The target is ribosomal-protein-alanine N-acetyltransferase from Thalassovita: MTDEELARIHRAAFSAQRPWTASEFQSLQQSPHVFLVCSDHAFALGRVIAGEAELLTLATEPVFQGQGQGRSVLEQYHATARTRGAETSFLDVAENNLAALHLYRTAGYDQTAKRPGYYRQPDGSTVAALLLARSLISGWSKSTPES

The starting binder is a 90-residue miniprotein: MSKREFLHILFAAVRDAAREAAAAGEDRFLIPEEEIEELTEFLREYDEGFAEVARDALREVAGERDVDEAMERVYEIIRREMEEREERRR

Here is the predicted structure of the unmutated complex.
Amino acid sequence: MTDEELARIHRAAFSAQRPWTASEFQSLQQSPHVFLVCSDHAFALGRVIAGEAELLTLATEPVFQGQGQGRSVLEQYHATARTRGAETSFLDVAENNLAALHLYRTAGYDQTAKRPGYYRQPDGSTVAALLLARSLISGWSKSTPES
Amino acid sequence: MSKREFLHILFAAVRDAAREAAAAGEDRFLIPEEEIEELTEFLREYDEGFAEVARDALREVAGERDVDEAMERVYEIIRREMEEREERRR
Repeated sequence: MTDEELARIHRAAFSAQRPWTASEFQSLQQSPHVFLVCSDHAFALGRVIAGEAELLTLATEPVFQGQGQGRSVLEQYHATARTRGAETSFLDVAENNLAALHLYRTAGYDQTAKRPGYYRQPDGSTVAALLLARSLISGWSKSTPES
Repeated sequence: MSKREFLHILFAAVRDAAREAAAAGEDRFLIPEEEIEELTEFLREYDEGFAEVARDALREVAGERDVDEAMERVYEIIRREMEEREERRR
């Protein structure tokens, strides 16, 4: 999948936000900590630093949404993040993005914080960002008490 | 709020500042002082000491070019604060 194709899919999937450009995708992928996973009609971009995986974005072509493609790339993202040493995955998502919230919650993410007024809409109103996280280590979310 | 949750919030702030810099055609990301103050005030509801460390971390990395280095620095600052807190409790 080319950078132009990533930008096209992102623009189509996130019409209410400033879309990511092809040069932004190209620039991010130059980092050794960033990785891309793809299917035919969806992708996820992740970054692993210090055992923390950030899901930078996940997009599915609108025509193919609701067909499990987003979940498939999310599972690939988790597998790759684990291989890169991540113990936790986190992301933020607009509180009004109900489809994404459903996807992440059913994939084991829990809300850990809410930032009011984080996203500015084109009409000048704001929506909160929900910070979601999950453990990538076999079902146990707490770290040991040792430093 | 756990140390990991503080870290994730700071990572998101750095990421967003870097995207805004790229959108403006700048090679260094800025984190506007108003945004740092707003985030610090939000974090104080959970832990005042960590909120001050977080504010100082964001001020330190503002103006960097390398997002990965900025995030590693933030991680190190938060990790060091946690170690110092554990040492004082002994």

The site is mostly β-strand, with the target's hydrophobic Ile49, Phe90 and Leu131 lying among acidic Glu52, Glu54 and Asp92 and basic Lys114 and Arg115. The binder meets it with helices 1, 2 and 4. All structures and binding effects here are computed, not measured. Each variant is compared with the template, the best design so far. Substituted residues are always the binder's, and the partners they touch are the target's.

What happens with p.Glu5Gln, p.Leu39Tyr and p.Glu72Ile? Glu5 rests on Thr112, Leu39 lies against Arg115, and Glu72 grazes His33 and Ile49. Computed binding holds level, and the template stays. Gln5 and Tyr39 keep the same partners while Ile72 only brushes Ile49, so little seems to change.

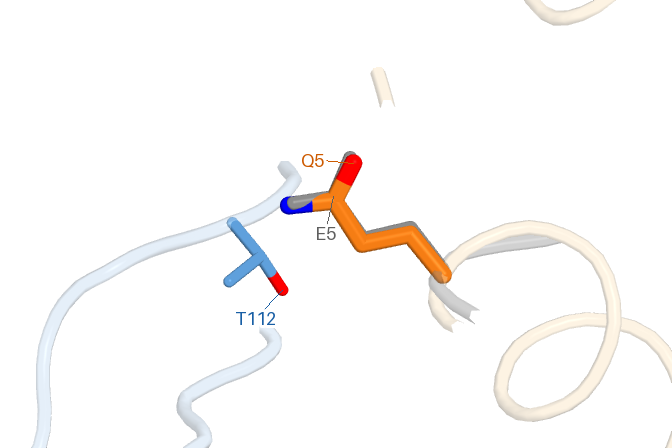
Close-up of p.Glu5Gln by Thr112, with the old side chain gray, the new one orange and the target blue. Dashes in these pictures mark polar contacts in a single prediction; the text follows the consensus of the predictions, so the two can differ.

How do p.Asp16Ser, p.Leu39Ile and p.Glu86Arg fare? Asp16 hydrogen-bonds to Tyr118, Leu39 meets Arg115, and Glu86 has no steady partner. The predicted loss is large. Ile39 still meets Arg115 and Arg86 stays free, but Ser16 scarcely reaches Tyr118, making the missing hydrogen bond the likeliest cause.

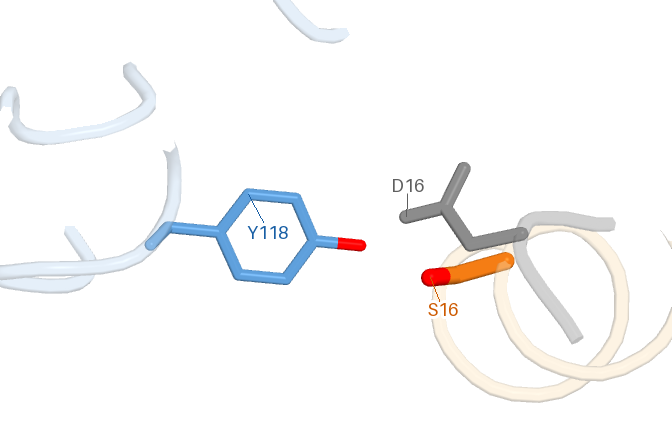
Close-up of p.Asp16Ser with Tyr118.

What about p.Glu5Asp with p.Asp68Thr? Glu5 touches Thr112, while Asp68 hydrogen-bonds to Ser31 and leans on His33 and Ile49. No real change is predicted, so the template stands. Asp5 keeps its contact and Thr68 retains only His33, suggesting that the Ser31 bond is dispensable.

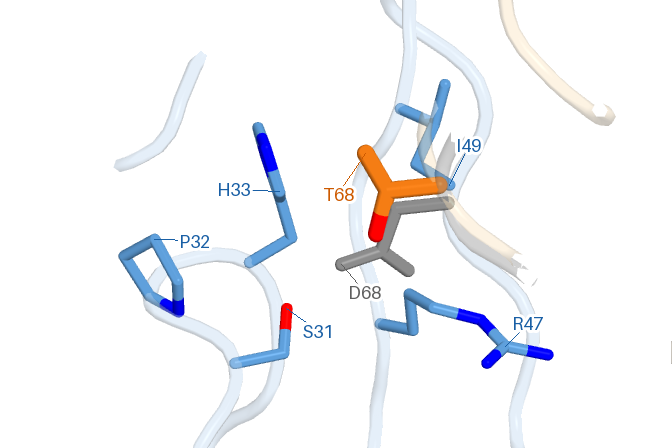
Close-up of p.Asp68Thr with Ser31, His33 and Ile49.

What follows from p.Glu5Tyr, p.Leu7Gln and p.Glu20Asp? The old residues sit on Thr112, against Glu52 and just within reach of Arg18, respectively. Computed binding goes down sharply. No reliable complex emerges, so contacts cannot explain it, though a bulky ring at 5 or a polar group at 7 might disturb how helix 1 sits.

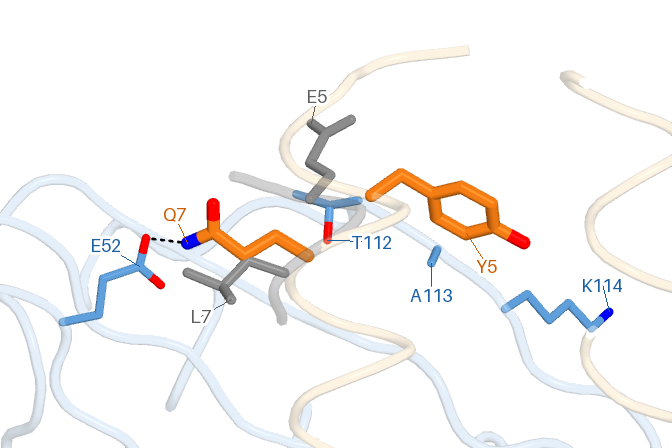
Close-up of p.Glu5Tyr and p.Leu7Gln with Glu52 and Thr112.

Where do p.Tyr46Phe and p.Glu72Leu lead? Tyr46 has no lasting target contact, and Glu72 skims His33 and Ile49. They bring a predicted gain, and both enter the template. Phe46 still lacks a steady partner, but Leu72 settles onto Ile49. Pairing two hydrophobic side chains plausibly helps, although isoleucine at 72 barely reached and neither substitution is tested alone.

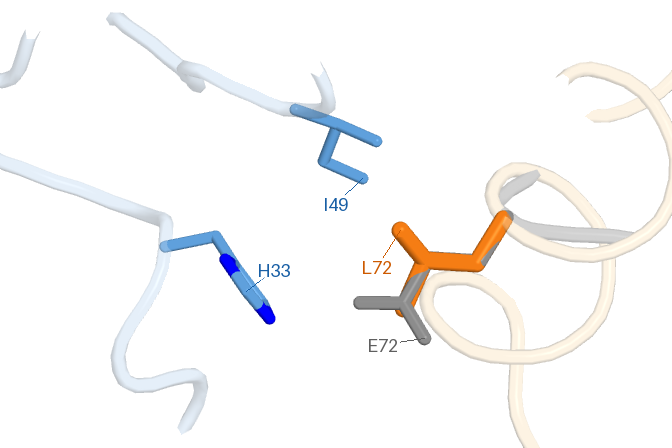
Close-up of p.Glu72Leu with His33 and Ile49.

What do p.Arg4Glu and p.His8Asp do? Arg4 forms salt bridges with Glu52 and Glu87 and a hydrogen bond to Thr88; His8 bonds to Glu52 and lies on Phe90 and Leu131. A large predicted loss follows, with no trustworthy placement of the binder. Two new carboxylates are probably repelled by this acidic patch.

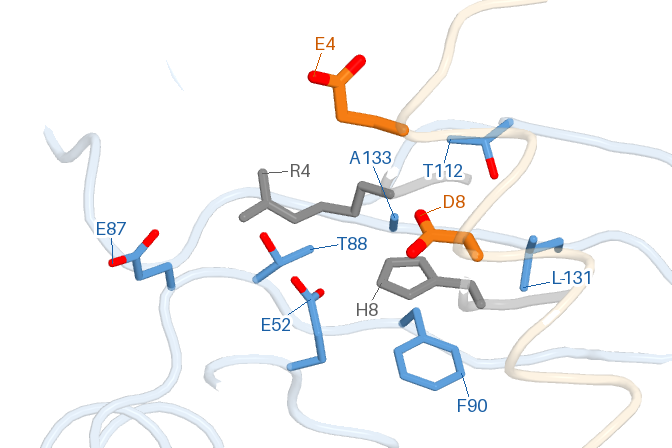
Close-up of p.His8Asp and p.Arg4Glu laid onto the template's pose, with Glu52, Glu87 and Phe90.

And p.Arg4Thr, p.Leu7Ile and p.Phe11Arg? All three old residues touch Glu52, with Arg4 also engaging Glu87 and Thr88, and Phe11 resting on Phe90. Computed binding goes far down, and the pose is uncertain. One suspect is the charge at 11, which replaces an aromatic contact.

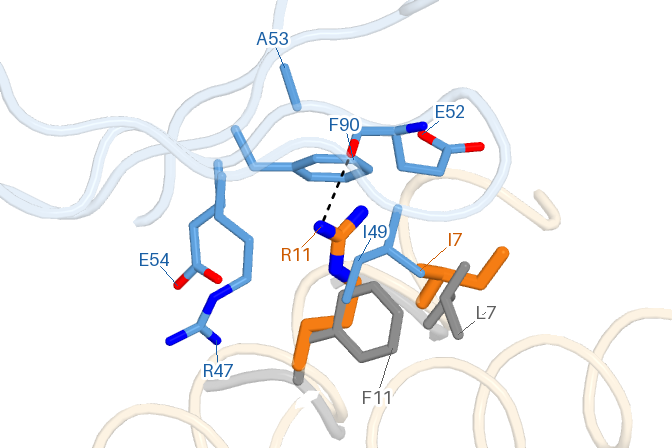
Close-up of p.Phe11Arg and p.Leu7Ile with Glu52 and Phe90.

What comes of p.Met1Phe, p.Phe11Ile and p.Phe42Glu? Met1 grazes Ala113, Phe11 covers Glu52 and Phe90, and Phe42 lies along Arg115. The result is a heavy predicted loss. Phe1 makes only glancing contacts, Ile11 keeps just Phe90, and Glu42 finds no partner despite its complementary charge. The broad faces of the two original rings may be what matters.

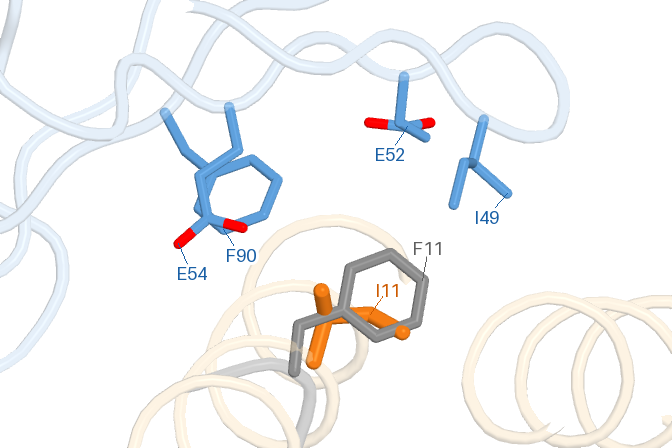
Close-up of p.Phe11Ile with Glu52 and Phe90.

How does the complex take p.Phe42Met and p.Tyr75Arg? Phe42 rests on Arg115 and Tyr75 on Ala50. Computed binding goes down steeply. Arg75 adds a hydrogen bond to the Ala50 backbone, but Met42 leaves Arg115 and merely brushes Lys114. Flexible chains seem poor replacements for one or both rings.

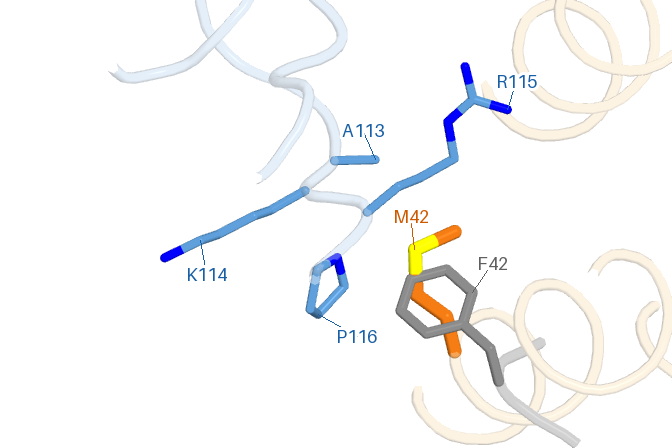
Close-up of p.Phe42Met with Lys114 and Arg115.

What is the effect of p.Leu39Trp and p.Val67Trp? Leu39 now only skims Arg115, as Val67 does Arg47. The pair gives a predicted loss. Yet Trp39 reaches Arg115 and Tyr118, and Trp67 meets Leu28, Arg47 and Leu56. The contacts do not explain this result, though the added bulk may cause strain.

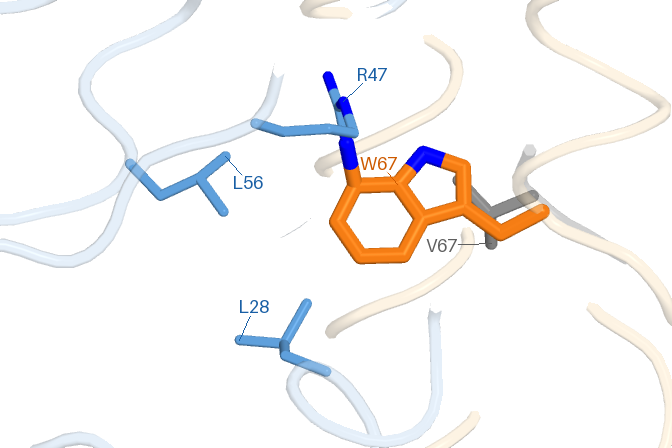
Close-up of p.Val67Trp with Leu28, Arg47 and Leu56.

What happens with p.Arg4Thr, p.Glu5Leu and p.Glu84Arg? Arg4 engages Glu52, Glu87 and Thr88, Glu5 touches Thr112, and Glu84 has no steady partner. Computed binding goes up, and all three are carried forward. Thr4 lies on Thr88 and Phe90, Leu5 meets Ala113, and Arg84 stays free. The binder's His8 trades its bond to Glu52 for one to Asp92 and gains Leu91. Helix 1 may be seated better, and the salt bridges of Arg4 appear unnecessary.

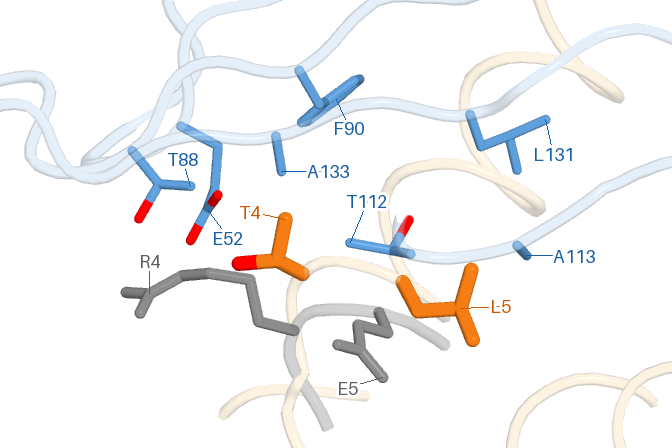
Close-up of p.Arg4Thr and p.Glu5Leu with Thr88, Phe90 and Ala113.

What about p.Leu7Phe, p.Arg15Lys and p.Phe46Tyr? Leu7 touches Glu52, Arg15 pairs with Glu54 and Asp92 while hydrogen-bonding to Tyr118, and Phe46 grazes Thr112 and Ala113. Here computed binding goes down. Positions 7 and 46 keep their partners, and Lys15 keeps both salt bridges but misses Tyr118, perhaps because an amine offers fewer bonding directions than a guanidinium. The binder's Glu20 also loses a salt bridge with the target's Arg18.

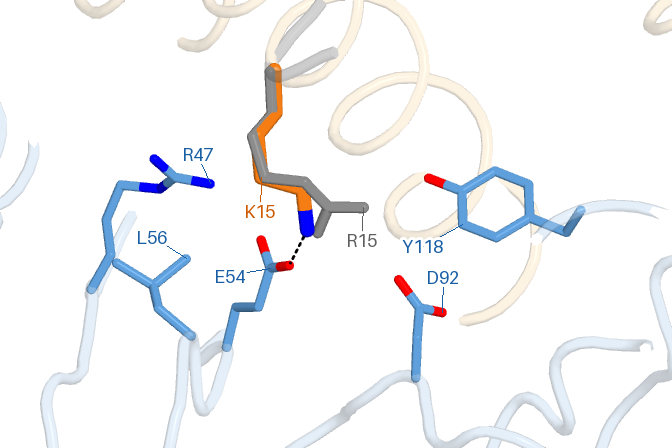
Close-up of p.Arg15Lys with Glu54, Asp92 and Tyr118.

How do p.His8Glu, p.Asp16Val and p.Met71Leu fare? His8 lies on Phe90 and Leu131 and bonds to Asp92 and the Leu91 backbone; Asp16 bonds to Tyr118; Met71 covers Arg47 and Ile49. The predicted loss is severe. The binder shifts, and none of the new residues holds a steady contact. Glu8 is probably unwelcome near Asp92, and a valine side chain cannot hydrogen-bond.

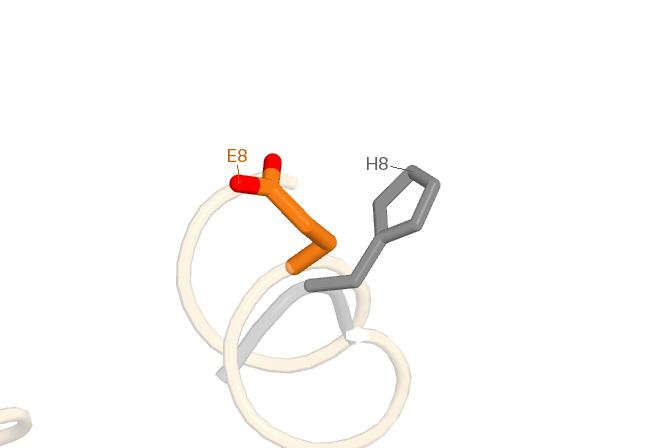
Close-up of p.His8Glu with the template laid onto the variant's pose and no target residues drawn.

Where do p.Leu7Ile, p.Ile9Val and p.Tyr75Trp take us? Leu7 touches Glu52, Ile9 meets Arg115 and Leu131, and Tyr75 spans Ile49, Ala50 and Glu52. There is a predicted gain, and the template takes all three. Ile7 adds Phe90 as the binder's Thr4 lets go, and Val9 barely reaches Leu131. Trp75 rests on Ala50 and hydrogen-bonds to Glu52, presumably through its indole NH. The new contacts at 7 and 75 may share the credit.

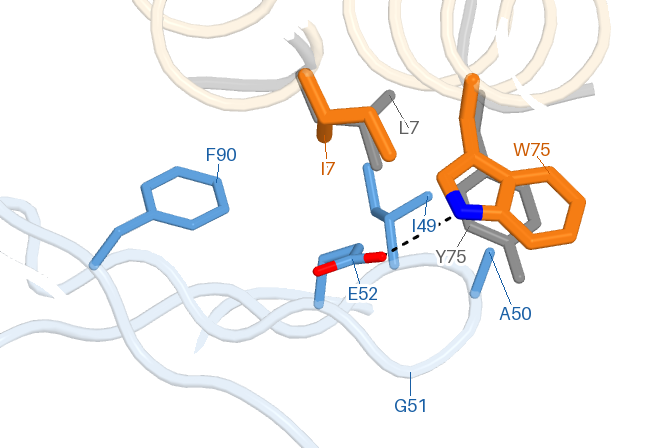
Close-up of p.Tyr75Trp and p.Leu7Ile with Ala50, Glu52 and Phe90.

What do p.Leu5Val and p.Asp68Arg bring? Leu5 sits on Ala113, while Asp68 bonds to Ser31 and touches His33. They bring a predicted loss. Val5 only skims its neighbors, and Arg68 keeps His33 alone. Since threonine gave up Ser31 harmlessly, valine's shorter reach or a positive charge near the target's Arg47 is the likelier cause.

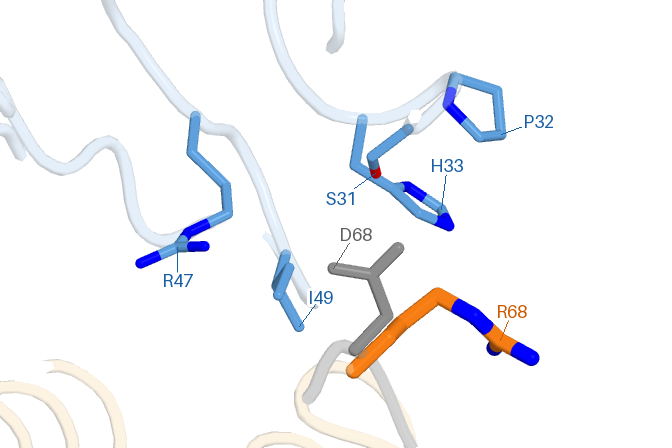
Close-up of p.Asp68Arg with Ser31, His33 and Arg47.

And p.His8Tyr with p.Asp68Asn? His8 fits against Phe90 and Leu131, bonding to Leu91 and Asp92, and Asp68 contacts Ser31 and His33. Computed binding goes down markedly. Asn68 retains only Ser31. Tyr8 keeps Asp92 but loses the Leu91 backbone bond, while the binder's Trp75 and Glu20 lose their bonds to Glu52 and Arg18. The longer ring may nudge the binder out of position.

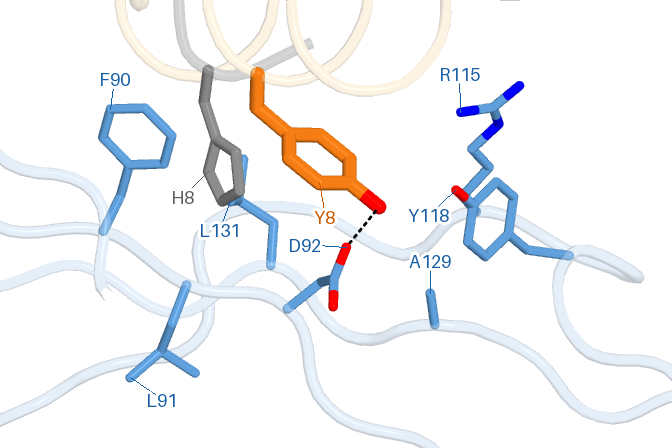
Close-up of p.His8Tyr with Phe90, Leu91, Asp92 and Leu131.

What follows from p.Phe11Tyr, p.Phe42Tyr and p.Leu72Pro? Phe11 lies on Ile49 and Phe90, Phe42 on Lys114 and Arg115, and Leu72 on Ile49. The predicted loss is large, and no dependable pose is found. Proline probably disrupts helix 4, so we cannot say what the two hydroxyls would do alone.

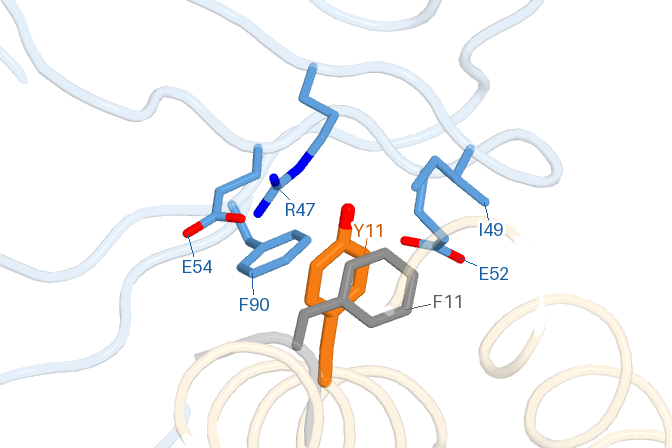
Close-up of p.Phe11Tyr with Ile49 and Phe90.

What results from p.His8Asp and p.Asp16Ser? His8 hydrogen-bonds to Leu91 and Asp92, and Asp16 to Tyr118. Computed binding goes down a long way, leaving no credible complex. As with the earlier acids at 8, repulsion is plausible, and Ser16 may again fall short of Tyr118.

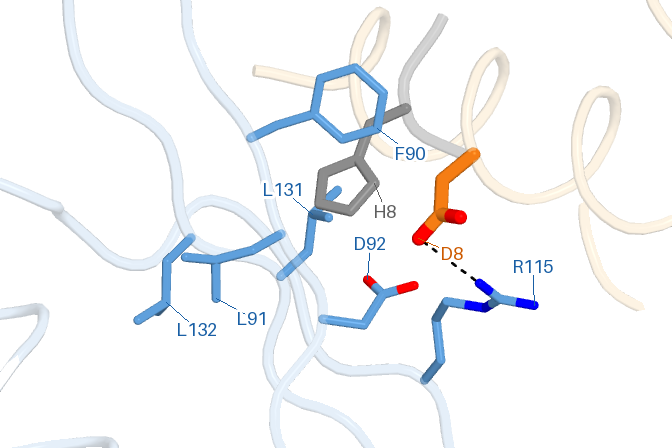
Close-up of p.His8Asp with Phe90, Leu91 and Asp92.

The best design carries p.Arg4Thr, p.Glu5Leu, p.Leu7Ile, p.Ile9Val, p.Tyr46Phe, p.Glu72Leu, p.Tyr75Trp and p.Glu84Arg. It shows a large predicted gain over the start, with a confidently modelled interface.

Its sequence is: MSKTLFIHVLFAAVRDAAREAAAAGEDRFLIPEEEIEELTEFLREFDEGFAEVARDALREVAGERDVDEAMLRVWEIIRREMERREERRR

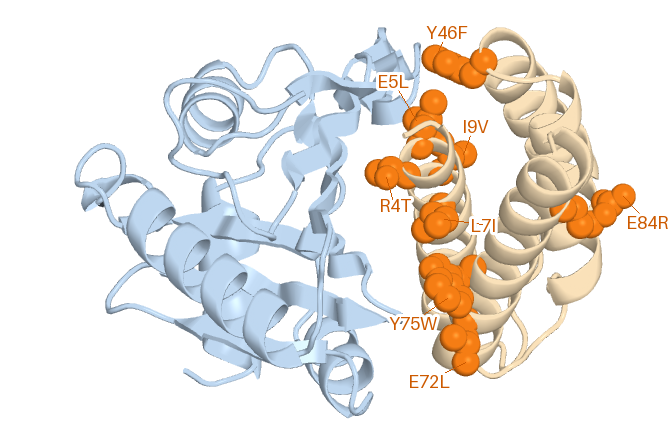
The whole final complex, with the target pale blue, the binder pale orange and side chains that differ from the start as orange spheres.

So what does this target want? Substitutions always came in groups, so each preference is an inference. On helix 1, the predictions favor histidine at 8 to bond with Leu91 and Asp92, arginine at 15 for Glu54, Asp92 and Tyr118, and aspartate at 16 for Tyr118. Around these they favor hydrophobic side chains: Leu5 on Ala113, and Ile7 and Phe11 on Phe90. The binder's Arg19 and Glu20 add salt bridges to the target's Glu24 and Arg18.

On helix 2, the predictions favor Phe42 along Lys114 and Arg115, and Phe46 by Ala113. On helix 4, they favor Met71 and Leu72 over Ile49, with Trp75 bonding to Glu52. They argue against acids at 4 and 8, shedding the rings at 11 and 42, paired tryptophans at 39 and 67, and proline within helix 4.